# Fitting a minibinder to an SRPBCC family protein

How can a binder grip a surface that offers many nonpolar side chains but few hydrogen-bonding partners? That is the problem posed by this largely helical site on an SRPBCC family protein from Solirubrobacterales.

Target sequence: MSPPPTVSTTVTATAPVPRTTLFDRFIPIALPDILTGWGPIPAVTTTADQTGPWDQPGSSRTVHLADGSTARERVTECRTPTYFAYVVTDFTNPVKHLAREGRGQWWFDEAGPDATHIRWTYTFEARSRAARLLLAPVVHTAWQRFMRVGLARLVDQDPAR

Starting 63-residue minibinder: GFERLRRRLSHMTIDELIDAIEEYDELRRASEHHDPDLAREAAEIVALIQAATTRKLFFGDNR

The two are predicted to dock like this:
Amino acid sequence: MSPPPTVSTTVTATAPVPRTTLFDRFIPIALPDILTGWGPIPAVTTTADQTGPWDQPGSSRTVHLADGSTARERVTECRTPTYFAYVVTDFTNPVKHLAREGRGQWWFDEAGPDATHIRWTYTFEARSRAARLLLAPVVHTAWQRFMRVGLARLVDQDPAR
Amino acid sequence: GFERLRRRLSHMTIDELIDAIEEYDELRRASEHHDPDLAREAAEIVALIQAATTRKLFFGDNR
Repeated sequence: MSPPPTVSTTVTATAPVPRTTLFDRFIPIALPDILTGWGPIPAVTTTADQTGPWDQPGSSRTVHLADGSTARERVTECRTPTYFAYVVTDFTNPVKHLAREGRGQWWFDEAGPDATHIRWTYTFEARSRAARLLLAPVVHTAWQRFMRVGLARLVDQDPAR
Repeated sequence: GFERLRRRLSHMTIDELIDAIEEYDELRRASEHHDPDLAREAAEIVALIQAATTRKLFFGDNR
């Protein structure tokens, strides 16, 4: 009956791009272009075995990382152009011992006619309260930095810089 | 201080580290009102276990 233990982190940015334009770039983006790693967190090198359009709940794909690890990513919700959510399972790296899954949520809010405020939250569902204690330092340091780099790269994808 | 403990932690599996942090976090919580020096020492050990786990996640493998 108790909810499972979780640990989350959130990053934000403002992009000088209208919301619909940004969202339409975001959905088809190649993950290696934005998830380039940070410190010990490896870059995404490719995705494979995508089962459907990335704006369709239920579509899934395999994410390959530079350390040889993989995970499976599945879209859980897409409300164009305001919200996107996904779940990550089947970790092959040592995180598998601490977390059952990861969940990502993206919000896109208008910040003026030519600007968008982005909020990206990532949540690990830990296997136990003890596992959460072990995850928390990584999530709040290295993982958050990895996300900040990725978000900055998404914002910098605008050719009108 | 804790150099021998750090060495022991570096050889533990993630499952052993899970068991250890559960034990020391319980000690910290159980002592925080009546023995704050013990609670502080337990909290330092919890932090060492967290650091050892972080190193294992980033650099260790199961070999």

All structures and binding outcomes here are computed rather than measured. Each trial alters the reference, meaning the best design so far. Residues belong to the binder unless identified as the target's.

## Phenylalanine in place of Leu57

Problem: Does the Phe57 variant outperform the starting reference at binding?

Solution: No, it is predicted to underperform. The ring, on helix 3, keeps leucine's contacts with target Pro94 and Leu98 and reaches target Val138. However, neighbouring Phe58 trades target Ile41 and Val138 for target Trp38, suggesting that the rings compete for room.

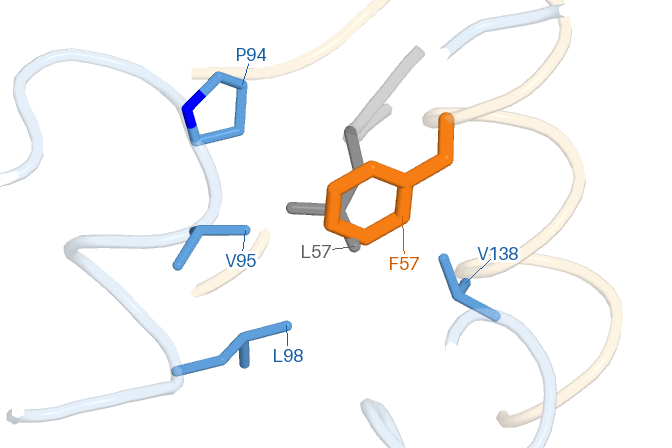
Phenylalanine (orange) in place of Leu57 (gray), with target Pro94, Leu98 and Val138 (blue). Only one of the repeated predictions is pictured each time, with dashes for its possible hydrogen bonds; only those that persist from model to model count as bonds in the text.

## Alanine in place of Ile21, glutamine in place of Glu22, isoleucine in place of Leu48

Problem: How does binding shift, if at all, with these substitutions?

Solution: Predicted binding shifts upward, making this the reference. On helix 2, Ala21 gives up target Ala130 and Leu133 but keeps target Leu134, which Gln50 now also touches. Ile14 gains target Pro94. Position 22 still only grazes the target, and 48 makes no lasting contact. The small alanine may let the helices settle closer, but its effect is not isolated.

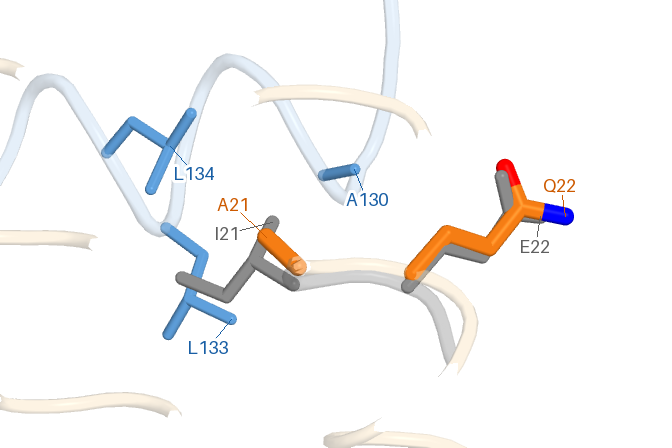
Alanine in place of Ile21 and glutamine in place of Glu22, with target Ala130, Leu133 and Leu134.

## Arginine in place of Ala47

Problem: Is the Arg47 variant better, worse or the same as the reference?

Solution: Better, by prediction, and it becomes the reference. Neither side chain at this helix 3 position steadily touches the target, so contacts do not explain the gain.

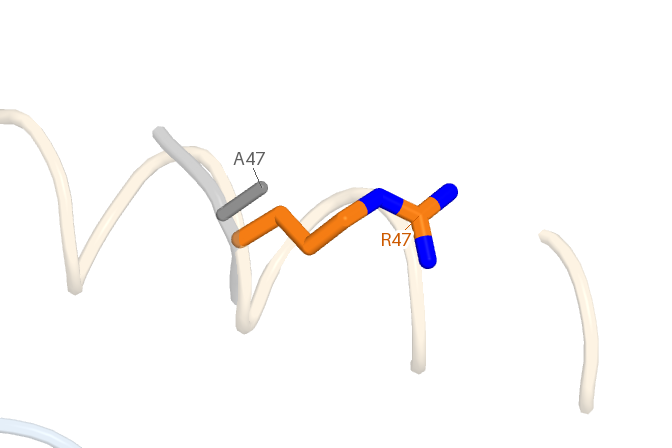
Arginine in place of Ala47, with no target residue close enough to draw.

## Threonine in place of Asp25, valine in place of Phe58

Problem: Does this pair outperform the reference?

Solution: No, it underperforms in the model. Phe58 spans target Pro40, Ile41, Val138 and Ala142, whereas the shorter valine reaches only the first. Thr25 loosens contact with target Leu133, and Thr54 loses target Val138. Reduced nonpolar packing is a likely cause.

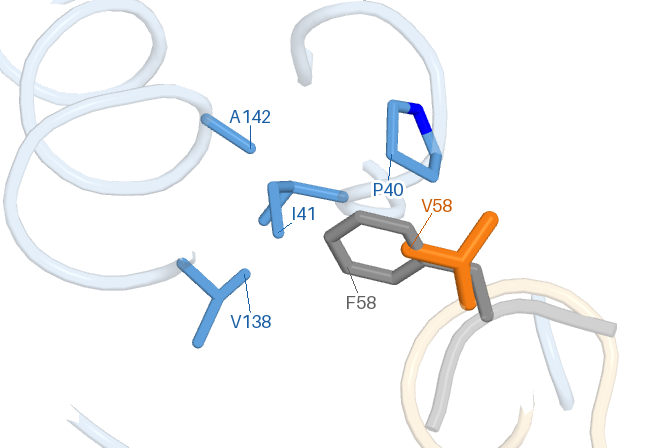
Valine in place of Phe58, with target Pro40, Ile41, Val138 and Ala142.

## Phenylalanine in place of Gln22, tyrosine in place of Leu57

Problem: How does binding shift with these two rings?

Solution: It shifts sharply downward in the prediction. Position 22 stays peripheral, while Tyr57 loses leucine's contact with target Leu98 and Phe58 moves off target Pro40. A ring at 57 again seems to disturb its neighbour, though Phe22 may contribute.

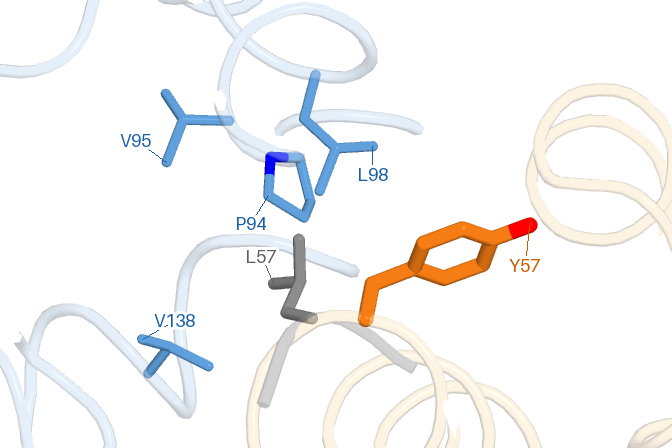
Tyrosine in place of Leu57, with target Pro94, Val95 and Leu98.

## Methionine in place of Gln50

Problem: Is the Met50 variant better, worse or the same?

Solution: Far worse in predicted binding. On helix 3, methionine still lies against target Leu134 and Pro137 but cannot replace glutamine's hydrogen bond to the backbone of target Leu133. That bond appears to be an important anchor.

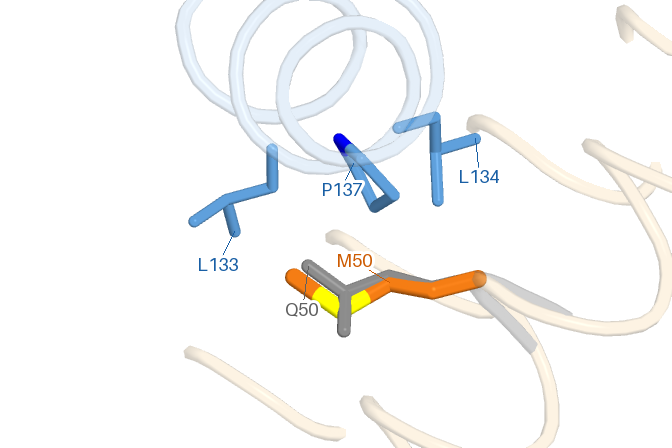
Methionine in place of Gln50, with target Leu133, Leu134 and Pro137.

## Tyrosine in place of Ile14

Problem: Does the Tyr14 variant outperform the reference?

Solution: No, they are predicted to perform alike, and isoleucine stays. On helix 2, tyrosine keeps target Pro94 and His97 but loses target Leu98, while Ile18 loses target Leu134. A new hydrogen bond from Asn62's backbone to target His97 may compensate.

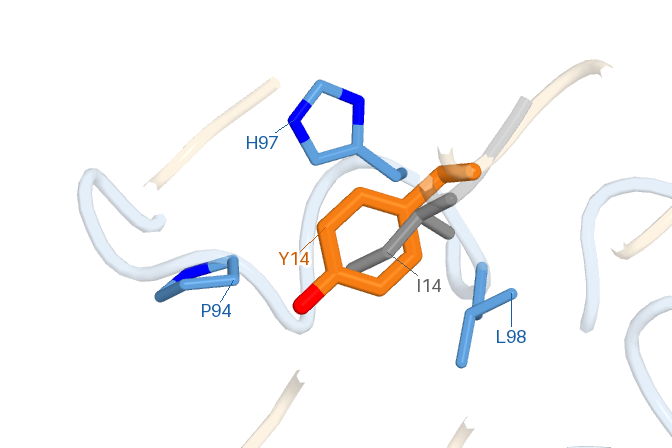
Tyrosine in place of Ile14, with target Pro94, His97 and Leu98.

## Phenylalanine in place of both Leu17 and Ile18

Problem: How does binding shift, if at all, with these adjacent rings?

Solution: Computed binding falls steeply. In the reference's helix 2, Ile18 rests against target Leu98 and Leu134, and Leu17 grazes the latter. The rings may overcrowd this spot, but the variant cannot be placed reliably enough to tell.

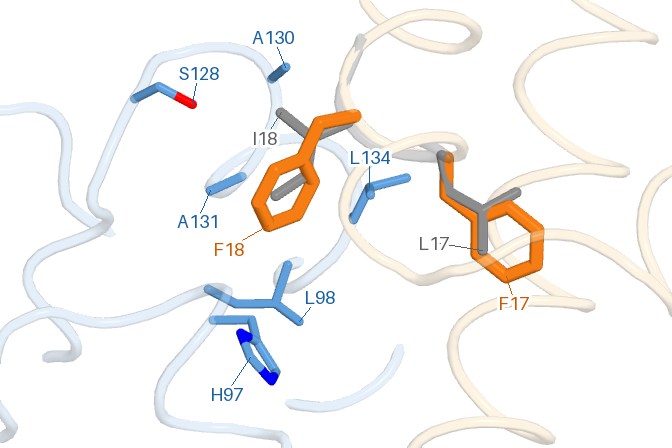
Phenylalanine in place of Leu17 and Ile18, with target Leu98 and Leu134.

## Isoleucine in place of Leu17, asparagine in place of Asp25, leucine in place of Thr53

Problem: Is this combination better, worse or the same?

Solution: Far worse, the model predicts. Thr53 and, marginally, Leu17 meet target Leu134 in the reference, while Asp25 meets target Leu133. With no dependable arrangement for the new complex, the cause remains unresolved.

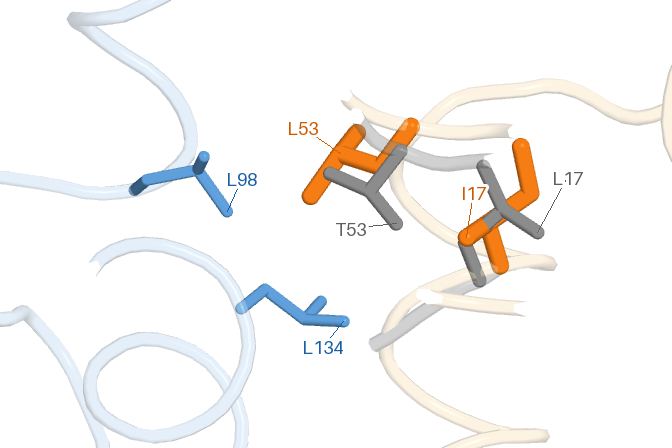
Leucine in place of Thr53 and isoleucine in place of Leu17, with target Leu98 and Leu134.

## Phenylalanine in place of Ile18, methionine in place of Gln50, serine in place of Asp61

Problem: Does this variant outperform the reference?

Solution: No, it is predicted to underperform greatly, and its placement is uncertain. Loop residue Asp61 only brushes target Pro94 beforehand. Losing Gln50's hydrogen bond could suffice, given methionine's earlier result, though bulk at 18 may add harm.

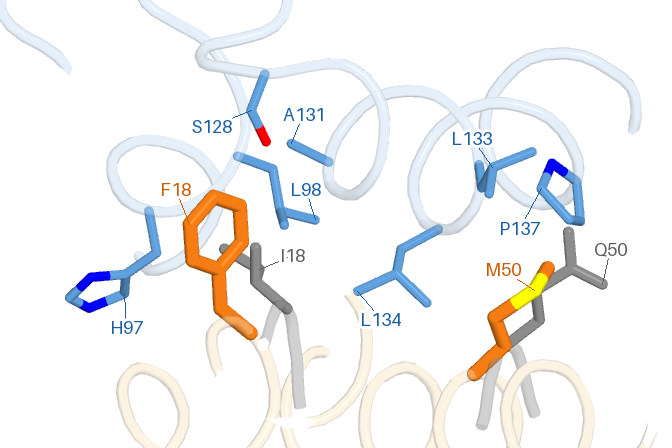
Phenylalanine in place of Ile18 and methionine in place of Gln50, with target Leu98, Leu133 and Leu134.

## Phenylalanine in place of Ile14, threonine in place of Arg29

Problem: How does binding shift with this helix 2 pair?

Solution: Modelled binding shifts upward, and this becomes the reference. Thr29 removes a positive charge near target Arg129, probably easing repulsion. Phe14 keeps target Pro94 and His97 but not target Leu98, while loop residue Asn62 now touches that proline and hydrogen-bonds to that histidine. Either substitution, or both, could supply the gain.

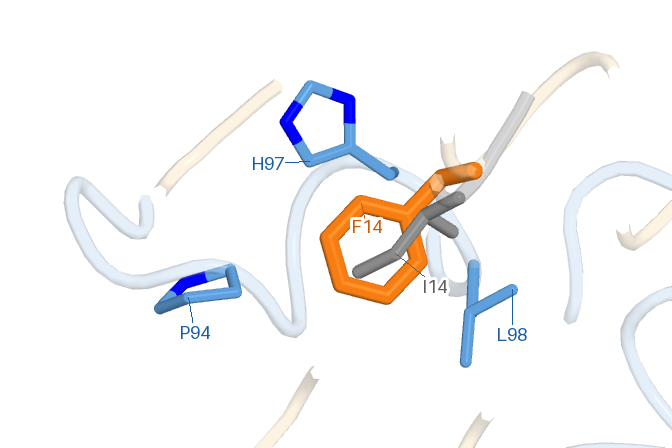
Phenylalanine in place of Ile14, with target Pro94, His97 and Leu98.

## Histidine in place of Phe14

Problem: Is the His14 variant better, worse or the same?

Solution: Worse, by prediction. Histidine still contacts target Pro94 and His97, but Asn62 loses its side-chain hydrogen bond to the latter. A smaller, more polar ring may support this patch less well.

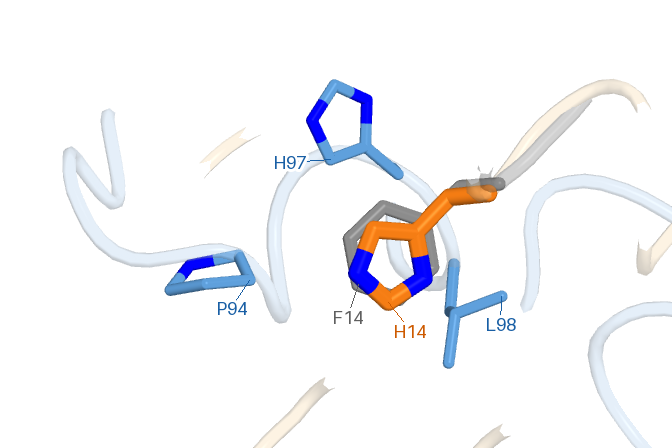
Histidine in place of Phe14, with target Pro94, His97 and Leu98.

## Valine in place of Asp25

Problem: Does the Val25 variant outperform the reference?

Solution: No, their computed binding is similar, so aspartate stays. Valine only skims target Leu133, which aspartate lies against, while Phe14 gains target Leu98. The negative charge seems dispensable.

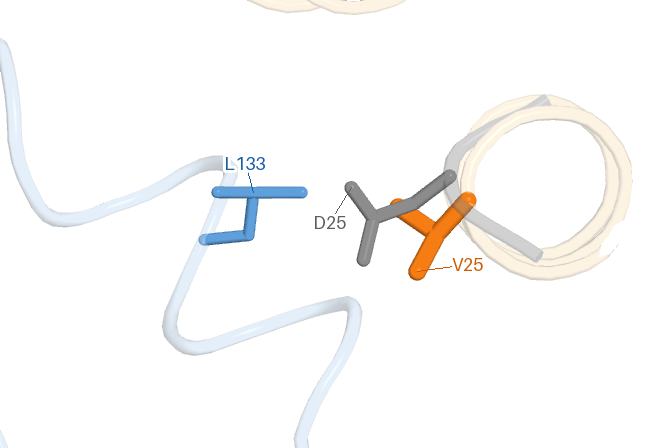
Valine in place of Asp25, with target Leu133.

## Leucine in place of Arg4, isoleucine in place of Val46

Problem: How does binding shift, if at all, with this pair?

Solution: Predicted binding hardly shifts, and the reference stands. These positions, on helices 1 and 3, make no persistent target contact before or after.

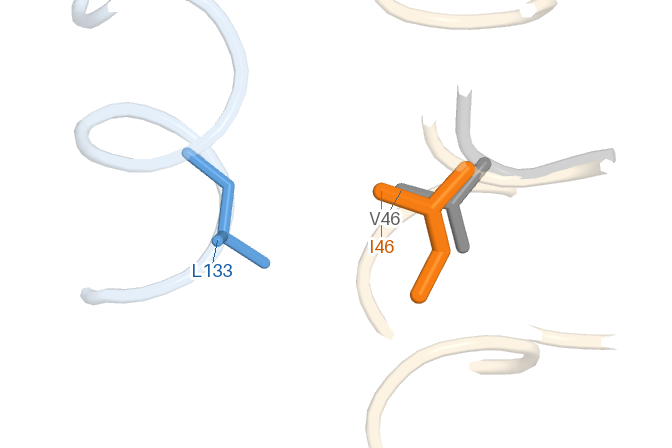
Isoleucine in place of Val46, with target Leu133.

## Asparagine in place of Phe14

Problem: Is the Asn14 variant better, worse or the same?

Solution: Far worse in the model. Asparagine hydrogen-bonds to target His97 but loses target Pro94. Among other rearrangements, Asn62 loses its bond to target Thr92, and Thr54 leaves target Val138. The new hydrogen bond apparently cannot replace the ring's nonpolar surface.

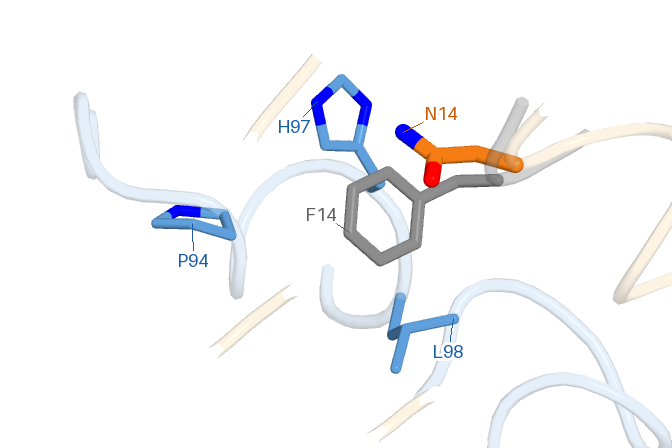
Asparagine in place of Phe14, with target Pro94, His97 and Leu98.

## Glutamine in place of Ala21

Problem: Does the Gln21 variant outperform the reference?

Solution: No, its predicted binding is far weaker. Glutamine keeps target Leu134 and adds target Leu133, which Asp25 loses. Wedging a longer, polar side chain against these leucines probably costs more than the contact returns.

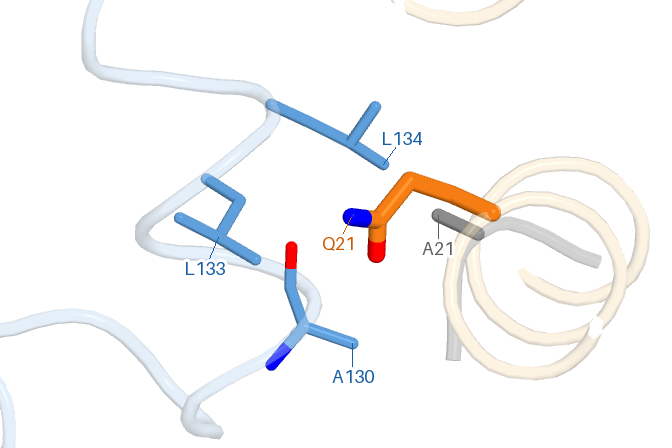
Glutamine in place of Ala21, with target Ala130, Leu133 and Leu134.

## Alanine in place of Val46, isoleucine in place of Phe58, leucine in place of Asn62

Problem: How does binding shift with this combination?

Solution: It is predicted to shift far downward. Ala46 scarcely reaches target Leu133. Ile58 keeps target Pro40 but loses target Val138 and Ala142, and Leu62 forfeits the hydrogen bonds to target Thr92 and His97. Both losses plausibly matter.

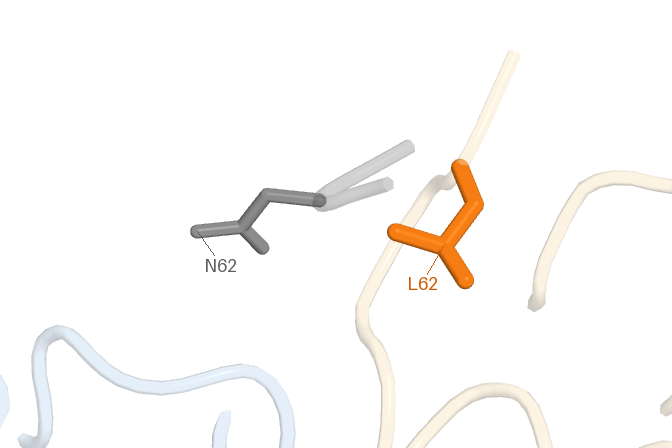
Leucine in place of Asn62, with the old binder overlaid on the new pose and no target residue close enough to draw.

## Valine in place of Ile18, asparagine in place of Gln22

Problem: Is this shorter pair better, worse or the same?

Solution: About the same, by prediction, so neither is kept. Val18 trades target Leu98 for target Ala131 and Leu134, and Asn22 settles against target Ala130. Phe14 picks up target Leu98, perhaps balancing the exchange.

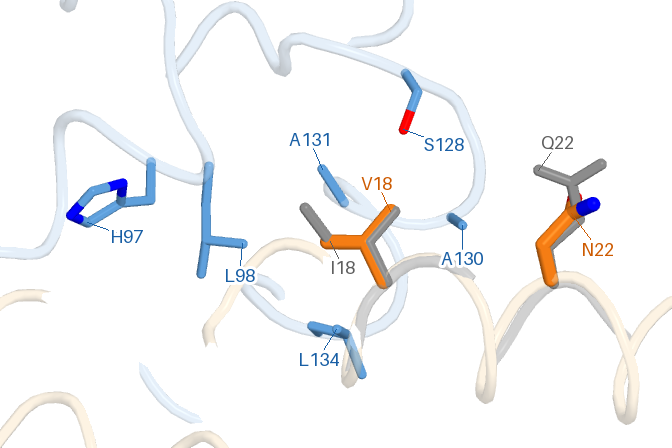
Valine in place of Ile18 and asparagine in place of Gln22, with target Leu98, Ala130, Ala131 and Leu134.

## Valine in place of both Phe14 and Asn62, asparagine in place of Arg63

Problem: Does this variant outperform the reference?

Solution: No, it is expected to underperform. Val14 trades target Pro94 for target Leu98, Val62 loses the hydrogen bonds to target Thr92 and His97, and Asn63 drops a glancing contact with that histidine. The loop's release may contribute, but no substitution is isolated.

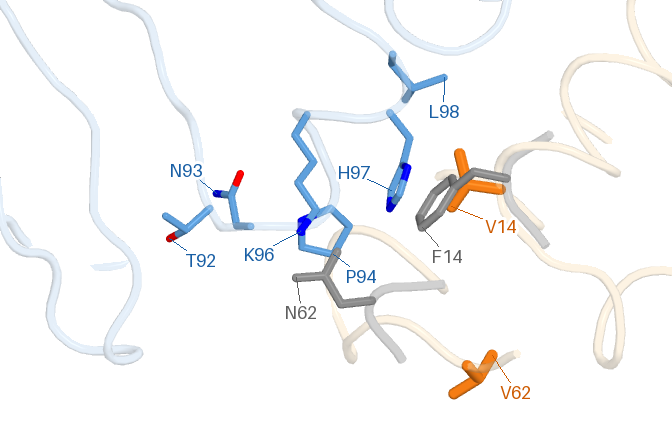
Valine in place of Phe14 and Asn62, with target Thr92, Pro94, His97 and Leu98.

## What this target wants

The best design carries Phe14, Ala21, Gln22, Thr29, Arg47 and Ile48. Its interface is confidently modelled, and its predicted binding far exceeds that of the start.

Final sequence: GFERLRRRLSHMTFDELIDAAQEYDELRTASEHHDPDLAREAAEIVRIIQAATTRKLFFGDNR

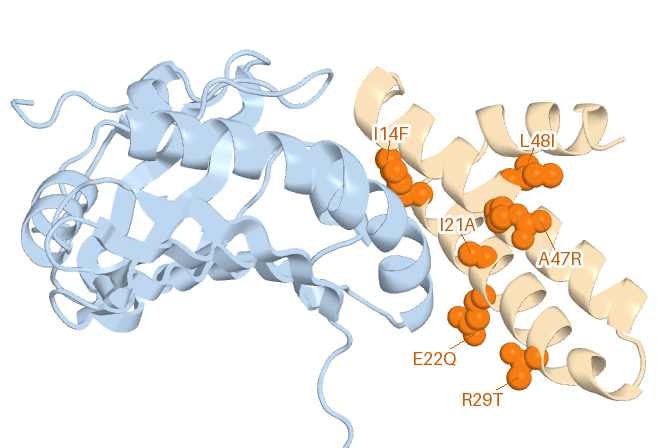
The final complex, with the target pale blue, the binder pale orange and changed side chains as orange spheres.

The predictions favor nonpolar packing from helices 2 and 3: a large hydrophobic residue at 14 against target Pro94 and His97, a branched aliphatic one at 18, leucine at 57, and phenylalanine at 58 spanning target Pro40, Val138 and Ala142. Compact Ala21 and Thr53 meet target Leu134, and Thr54 meets target Val138. Amides supply the hydrogen bonds, Gln50 to the backbone of target Leu133 and Asn62 to target Thr92 and His97. Arg47 is favored without an evident contact.

The predictions argue against histidine or asparagine at 14, glutamine at 21, methionine at 50 and rings at 57. Less certainly, since these are tested only in combinations, they disfavor rings at 17 and 18, smaller side chains at 58, nonpolar ones at 62 and a positive charge near target Arg129.